Side-chain replacements in a nanobody against a DUF1653 protein

The starting design is a nanobody (VHH) modelled against a DUF1653 domain-containing protein from a Chlamydiota bacterium.

Target sequence: MEALETDIPIGAIYRHYKGKEYKVLTVGRHSEDLTPYVVYQGLYYCESFGNYPIWVRPLELFLSSVVIDGQEVARFTLTHPPSSANE

Starting design: QVQLVESGGGLAKPGGSLRLSCVATGTILARYNVGWYRQAPGKDRELVAEIVIGYGENYADSVKGRFTISRDDAKNAVYLQMSDLKSEDTAVYYCNIFRYRIRGYRRVSERYWGQGTRVTVSS

Co-folded model of the target and the binder:
């Protein structure tokens, strides 16, 4: 049984290419197919899903690129590394 | 060590079919996006088909409706079903797997290639 093979920084804040920000809460695996998923929280108000909604997405998709105006950009870009928990 | 071994290439006539296989060893295929590329003589390597986790299947325009990519993660294998082959499909076909990783807060890609299997389509 193999541990997750990425060091996505838990607690970090990422900006989605459409502008909204999200905090990475944790990473886990889908229990039936073992696909890694990231659990992340929107840092915004949302009428449809409640304020600060929690989302889940395959880790590979979270880390993927999109093409905007002919340029490849990250779907999510790190804006704040995690706060030091034990300074 | 990650290795990809392609098979199933060979000679086909126009309108014929071939099925390419790629077996991965040294890793768990389910962790990766998978793809097939090809390189014809005198041309650059080009994407033929891929499966991206979370997106699905993408195909080059030149092969849409004729080729189908699939994967069998239990067998650690990737396939390319090629139908209605044309002389323009003659190339060396390469299996490819890739994924994104984070290293020191940087997003990096990890990619492996097979050795290639030759497909020749001629009358």
């Amino acid at each position: 049984m193999e541990a997750l093979e990425t060091d996505i920084p838990i607690g970090a804040i990422y900006r989605h290419y459409k502008g909204k920000e999200y905090k990475v809460l944790t990473v886990g695996r889908h229990s039936e197919d073992l696909t890694p998923y990231v659990v992340y929280q929107g840092l915004y108000y949302c009428e449809s899903f409640g304020n600060y909604p929690i989302w889940v997405r395959p880790l590979e998709l979270f880390l993927s690129s999109v093409v905007i105006d002919g340029q490849e950009v990250a779907r999510f870009t790190l804006t704040h590394p995690p706060s030091s928990a034990n300074e | 060590q990650v290795q990809l071994v392609e098979s199933g290439g060979g000679l086909a006539k126009p309108g014929g079919s071939l099925r390419l296989s790629c077996v991965a060893t040294g890793t768990i295929l389910a962790r990766y996006n998978v793809g097939w590329y090809r390189q014809a003589p005198g041309k650059d390597r080009e994407l033929v088909a891929e499966i991206v986790i979370g997106y699905g299947e993408n195909y080059a325009d030149s092969v849409k409706g004729r080729f189908t990519i699939s994967r069998d993660d239990a067998k650690n294998a990737v396939y390319l079903q090629m139908s209605d082959l044309k002389s323009e499909d003659t190339a060396v076909y390469y299996c490819n797997i890739f994924r994104y990783r984070i290293r020191g807060y940087r997003r990096v890609s990890e990619r492996y290639w097979g050795q290639g299997t030759r497909v020749t389509v001629s009358s």

Numbering runs sequentially along each chain, without an antibody scheme. Every structure and binding effect here comes from computation, and none is measured.

The binder sits mainly on its CDR3 loop. Its R99, R101 and I102, with R31 from CDR1, meet the target's N-terminal loop around E5. Binder N33, Y55, Y100 and R107 cover target E60 to S65, a partly helical stretch, while binder Y105 lies on a proline-rich patch. Replacements are always in the binder, and each mutant is made from, and compared with, the best design so far.

Mutant 1. Binder Y55 rests against target L61, and R101 lies along target E5, hydrogen-bonding to its backbone. What do Y55S and R101Q do to the predicted strength of the complex? Result: Nothing notable, and the starting design stays. Serine has no lasting contact, and glutamine only grazes target E5, T6 and L63. Neither original side chain seems essential here.

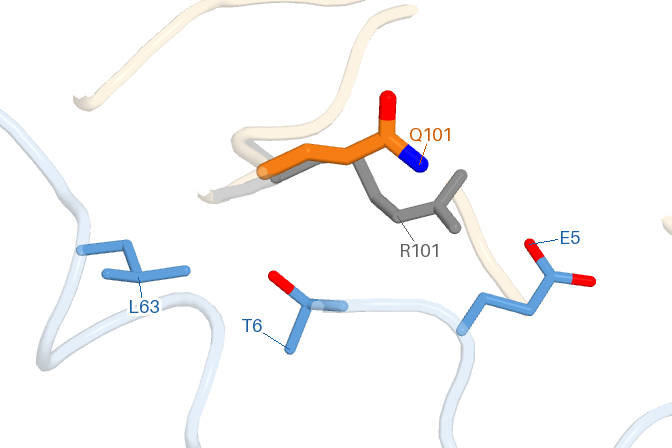
R101Q beside target E5, T6 and L63, with the old side chain gray, the new one orange and target residues blue. Dashes in these pictures mark polar contacts in a single prediction; the description keeps to bonds found in a majority of the models.

Mutant 2. Binder R31 forms a salt bridge with target E5, the residue whose backbone R101 holds. Are R31S and R101G favourable or unfavourable for predicted binding? Result: Unfavourable, so both are dropped. The mutant cannot be placed reliably on the target. Removing two positive charges beside a glutamate may be too much, though their effects cannot be separated.

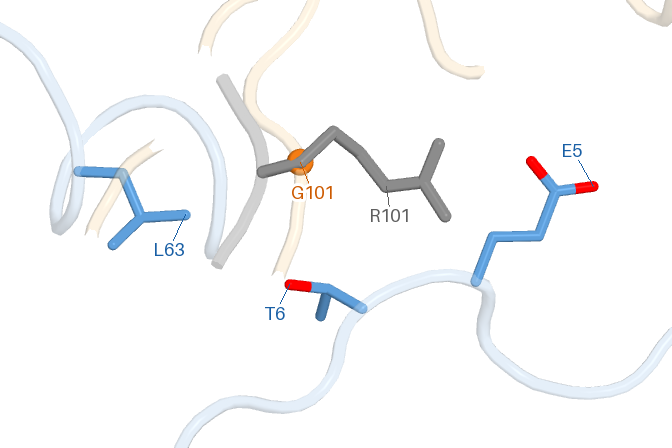
R101G laid onto the earlier pose, with target E5, T6 and L63.

Mutant 3. Binder R101 contacts target E5, and Y105 covers target P9, L78, P81 and P82. With R101W and Y105A, how would the expected affinity compare? Result: It is lower, and neither is kept. No dependable binding position emerges. Alanine is probably too small to cover the nonpolar patch, and tryptophan may crowd the N-terminal loop.

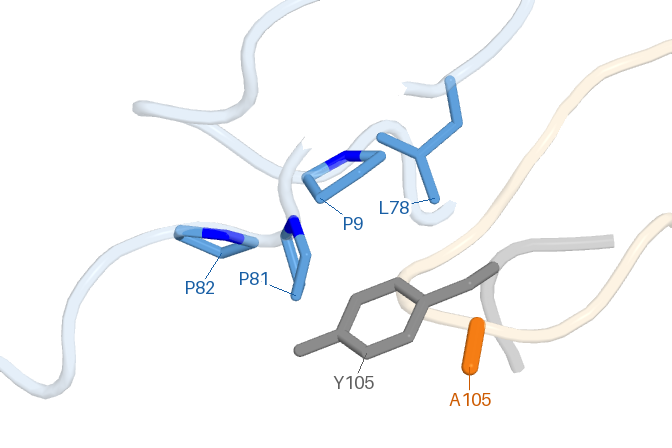
Y105A laid onto the earlier pose, with target P9, L78, P81 and P82.

Mutant 4. Binder Y100 lies against target L63 and S64, its backbone bonded to E60, while Y105 covers the proline patch. How do Y100H and Y105E affect the modelled complex? Result: They weaken it and are discarded. The binding arrangement is uncertain. Glutamate puts a charge on a nonpolar surface, a likely cost, and histidine offers a smaller, more polar ring.

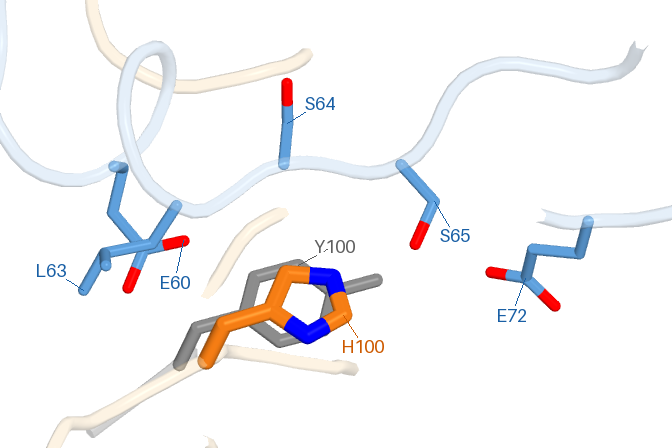
Y100H with target E60, L63, S64, S65 and E72.

Mutant 5. Binder Y55 touches target L61, and Y100 meets target E60, L63 and S64. Are Y55L and Y100F predicted to favour binding? Result: They look neutral and are not adopted. Both new residues keep the old contacts, although binder R107 stops leaning on target L63. The tyrosine hydroxyls appear dispensable in this design.

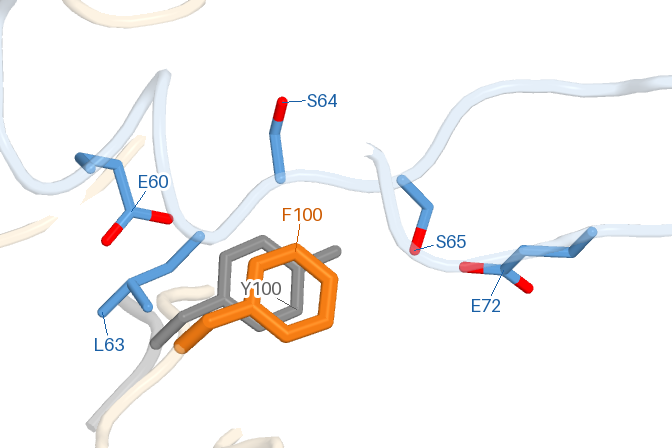
Y100F with target E60, L63, S64, S65 and E72.

Mutant 6. Binder G54 in CDR2 just brushes target P58 and L61, and R99 forms a salt bridge with target E5. What affinity is expected with G54L and R99K? Result: Lower than the starting design's, so both are dropped. The mutant finds no convincing placement. Lysine keeps the charge but lacks arginine's reach and broad bonding group, while branched leucine may fit poorly at 54.

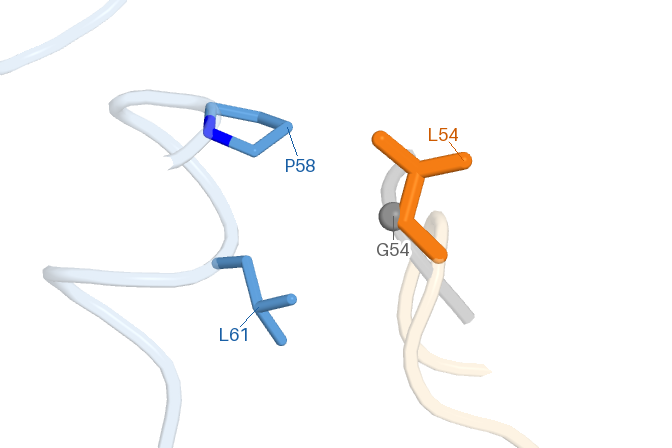
G54L with target P58 and L61.

Mutant 7. Binder R31 pairs with target E5, and Y105 spans target P9, L78, P81 and P82. What do R31N and Y105L do to predicted binding strength? Result: They reduce it and are not kept. The complex has no trustworthy geometry. Leucine preserves nonpolar character, whereas asparagine cannot form the salt bridge, so position 31 is a plausible but unproven cause.

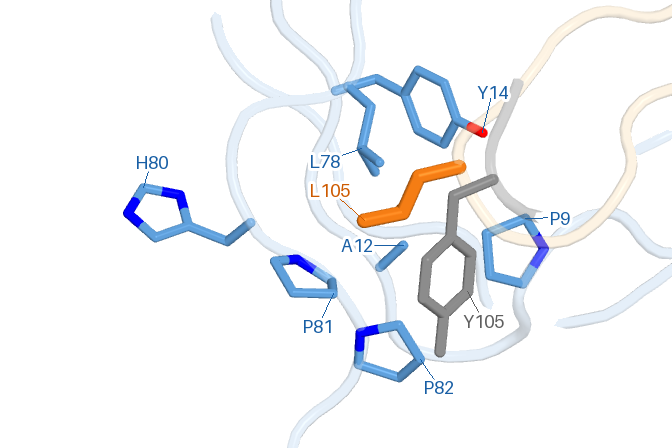
Y105L laid onto the earlier pose, with target P9, A12, Y14, L78, H80, P81 and P82.

Mutant 8. Binder Y55 sits on target L61, and R99 pairs with target E5. Are Y55F and R99K favourable for modelled binding? Result: Unfavourable, and the starting design stands. Placement is again unreliable. Position 55 accepts serine and leucine in mutants 1 and 5, so suspicion falls on R99K, shared with mutant 6.

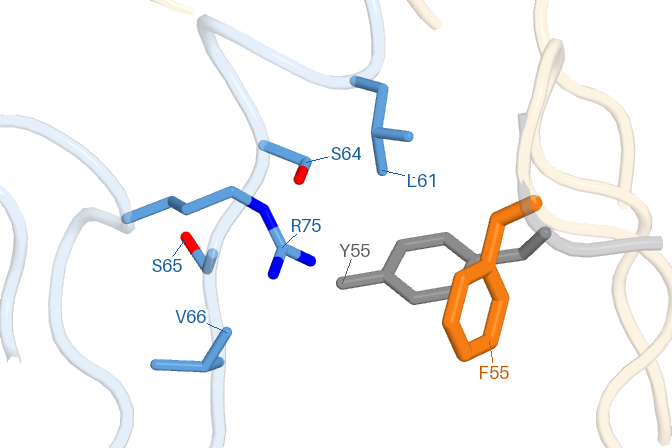
Y55F with target L61, S64, S65, V66 and R75.

Mutant 9. Binder I28 in CDR1 has no persistent target contact, and G54 skims target P58 and L61. How would predicted affinity compare with I28T and G54L? Result: It is lower, and both are dropped. No clear binding position appears. This second loss with G54L suggests that leucine suits the spot poorly, although I28T could disturb the shape of CDR1.

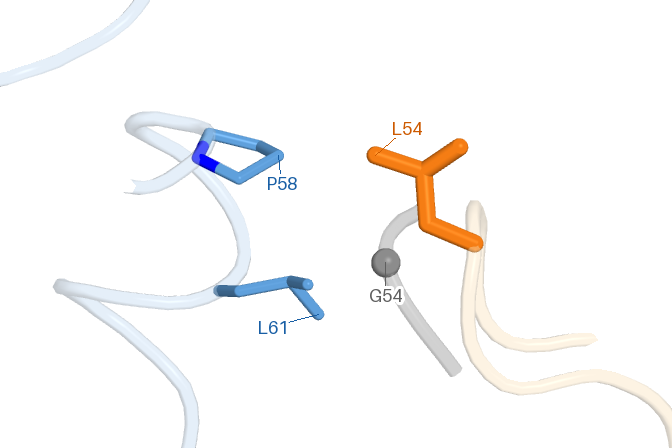
G54L with target P58 and L61.

Mutant 10. Binder V52 makes no lasting target contact, while I102 nestles against target D7, I8 and L63, its backbone bonded to T6. What do V52L and I102V do to the modelled complex? Result: They strengthen it, and both carry forward. Valine keeps those contacts and adds a backbone-to-backbone hydrogen bond with target D7. L52 stays clear of the target, and binder Y55 loses L61. The shorter valine may let the backbones approach, but neither replacement is tested alone.

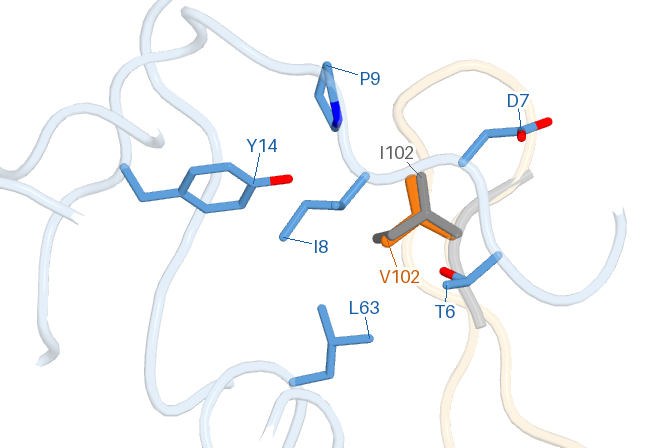
I102V with target T6, D7, I8, P9, Y14 and L63.

Mutant 11. Binder R31 now forms salt bridges with target E2 and E5, and R99 with E5. Are R31K and R99G predicted to help or hinder binding? Result: They hinder it greatly and are discarded. The binder has no assured position. Glycine removes a charge and may loosen CDR3, while lysine may bridge the glutamates less well than arginine.

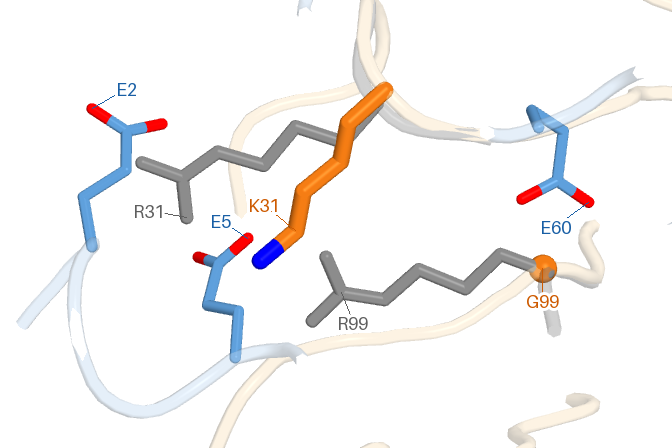
R31K and R99G laid onto the earlier pose, with target E2, E5 and E60.

Mutant 12. Binder I53 rests on target E60, and R101 bonds to the backbone of target L4 and E5. What affinity is expected with I53V and R101G? Result: Far lower than that of the best design so far, so neither stays. No reliable arrangement emerges. Trimming contacts at two separate parts of the site may be more than this design tolerates.

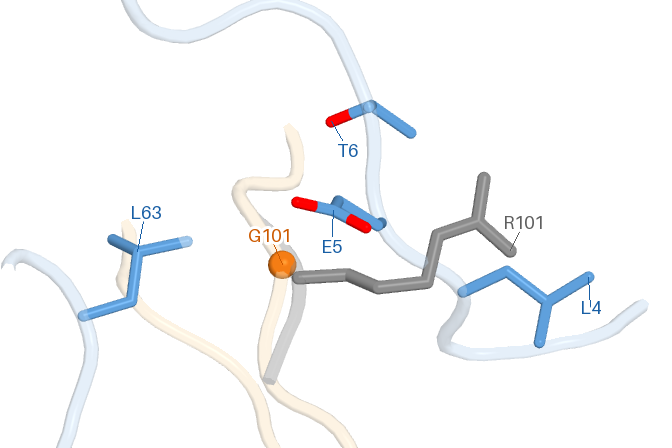
R101G with target L4, E5, T6 and L63.

Mutant 13. Binder G54 lightly touches target P58 and L61, and R101 holds the backbone of target L4 and E5. What do G54K and R101G do to the predicted complex? Result: They weaken it sharply and are not kept. Its geometry is uncertain. R101G recurs in losing mutants, but always with a partner, so its own effect is unknown.

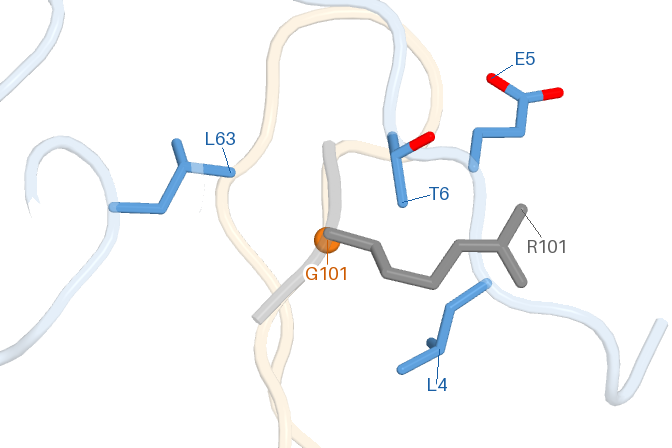
R101G with target L4, E5, T6 and L63.

Mutant 14. Binder F98 grazes target E60, and R101 bonds to target L4 and E5. Are F98I and R101G favourable or unfavourable for predicted binding? Result: Favourable, and both join the best design so far. I98 still only grazes E60, and G101 brushes target L4, E5 and L63. Elsewhere, binder framework residue L47 gains target V67, and binder L52 and Y55 settle on L61. Binder R99 loses its salt bridge to E5, and V102 its bond to T6. The binder appears to reseat toward nonpolar contacts. F98I may permit this, since mutants 12 and 13 share the same parent and glycine yet fare badly.

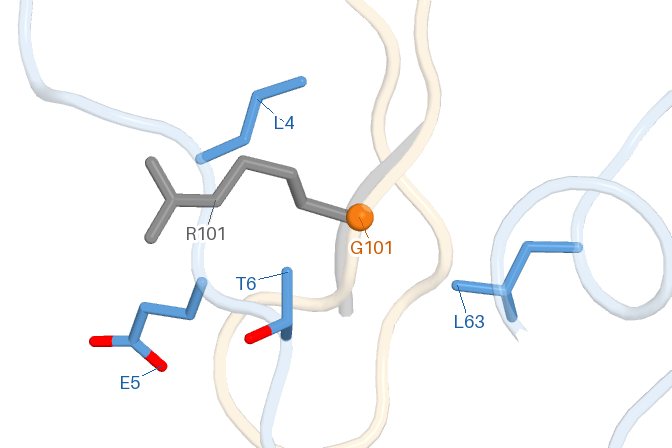
R101G with target L4, E5, T6 and L63.

Mutant 15. Binder V102 now bonds backbone to backbone with target E5 and touches T6, D7 and L63, while R103 skims target E2 to E5. How would modelled affinity compare with V102A and R103A? Result: It is far lower, and both are dropped. The mutant cannot be positioned with confidence. Alanine probably underfills the space at 102, and losing a charge near the acidic loop may add to the cost.

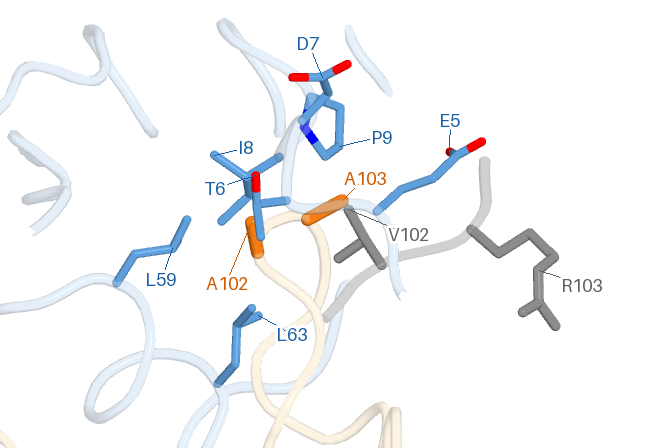
V102A and R103A laid onto the earlier pose, with target E5, T6, D7, I8, P9, L59 and L63.

Mutant 16. Binder G54 still just reaches target P58 and L61, and Y105 covers target P9, L78, P81, P82 and A85. What do G54K and Y105L do to predicted binding strength? Result: They raise it, and both carry forward. Lysine forms a salt bridge with target D33 and lies along T35 and P58. Leucine retains P9, L78 and P81, while binder I53 leaves target E60. The salt bridge is a plausible source of the gain. Yet each replacement appears in an earlier losing mutant, so partners and background seem to matter.

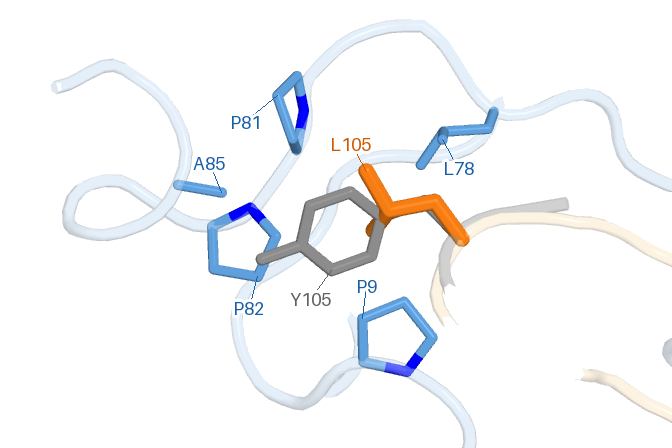
Y105L with target P9, L78, P81, P82 and A85.

Mutant 17. Binder Y100 contacts target E60, L63, S64 and S65, with hydrogen bonds to E60 and S65, and R111 forms a salt bridge with target E72. Are Y100M and R111F expected to favour binding? Result: They are strongly unfavourable and are discarded. No dependable placement remains. Methionine lacks the broad ring and phenylalanine cannot pair with glutamate, so either could be responsible.

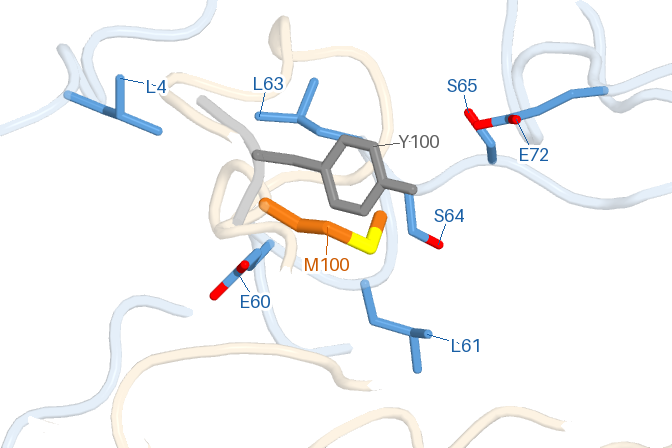
Y100M laid onto the earlier pose, with target L4, E60, L61, L63, S64, S65 and E72.

Mutant 18. Binder I53 now has no regular target contact, and G101 brushes target L4, E5 and L63. What affinity is predicted with I53V and G101T? Result: Far lower, and neither is kept. The new residues touch only lightly, V53 at target E60 and T101 at L4 and L63. Binder Y100 gains a hydrogen bond to S65 but loses packing against E60, while binder L52 leaves L61 and R99 leaves L4. Threonine may restrict the loop, or I53V, shared with mutant 12, may unsettle CDR2. These small contact changes do not fully explain so large a drop.

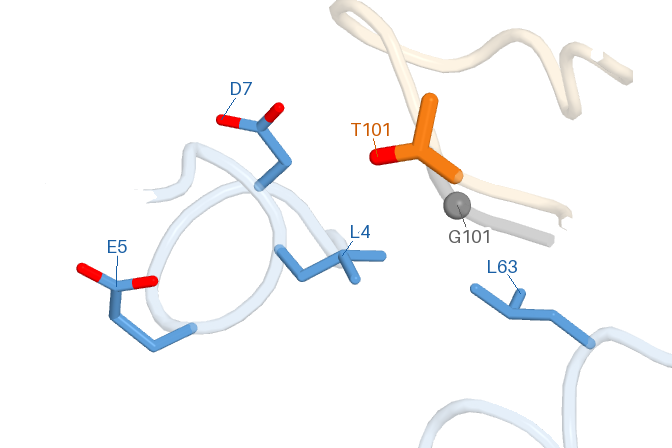
G101T with target L4, E5, D7 and L63.

The best design overall is mutant 16, carrying V52L, G54K, F98I, R101G, I102V and Y105L. Its predicted binding is far better than the starting design's, though the modelled interface is only moderately certain.

Final design: QVQLVESGGGLAKPGGSLRLSCVATGTILARYNVGWYRQAPGKDRELVAEILIKYGENYADSVKGRFTISRDDAKNAVYLQMSDLKSEDTAVYYCNIIRYGVRGLRRVSERYWGQGTRVTVSS

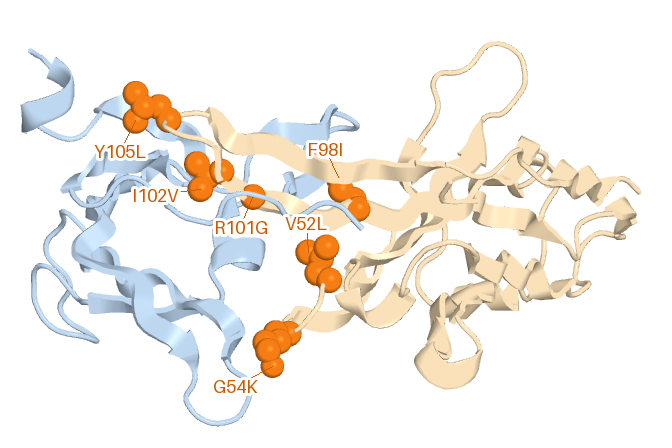
The whole final complex, with the target pale blue, the binder pale orange and side chains that differ from the start as orange spheres.

For this target, the predictions favour a CDR3 that wraps around target L63. That means an aromatic ring at binder 100, a branched nonpolar residue at 102 with its backbone bonded to the N-terminal loop, and R107 hydrogen-bonding to target L63 and S65. Binder 105 suits leucine or tyrosine against the proline patch. Binder L47, L52 and Y55 add nonpolar cover on target V67 and L61, although 55 tolerates change in the starting design. Acidic target residues find polar partners, with binder K54 at D33, R111 at E72 and N33 at E60. Glycine at 101 is favoured only alongside isoleucine at 98.

The predictions argue against alanine or glutamate at 105, alanine at 102, histidine or methionine at 100, leucine at 54 and valine at 53. They also discourage replacing R31 or R99 while these pair with the acidic N-terminal loop. All of these warnings come from paired replacements, so they are leads to test singly.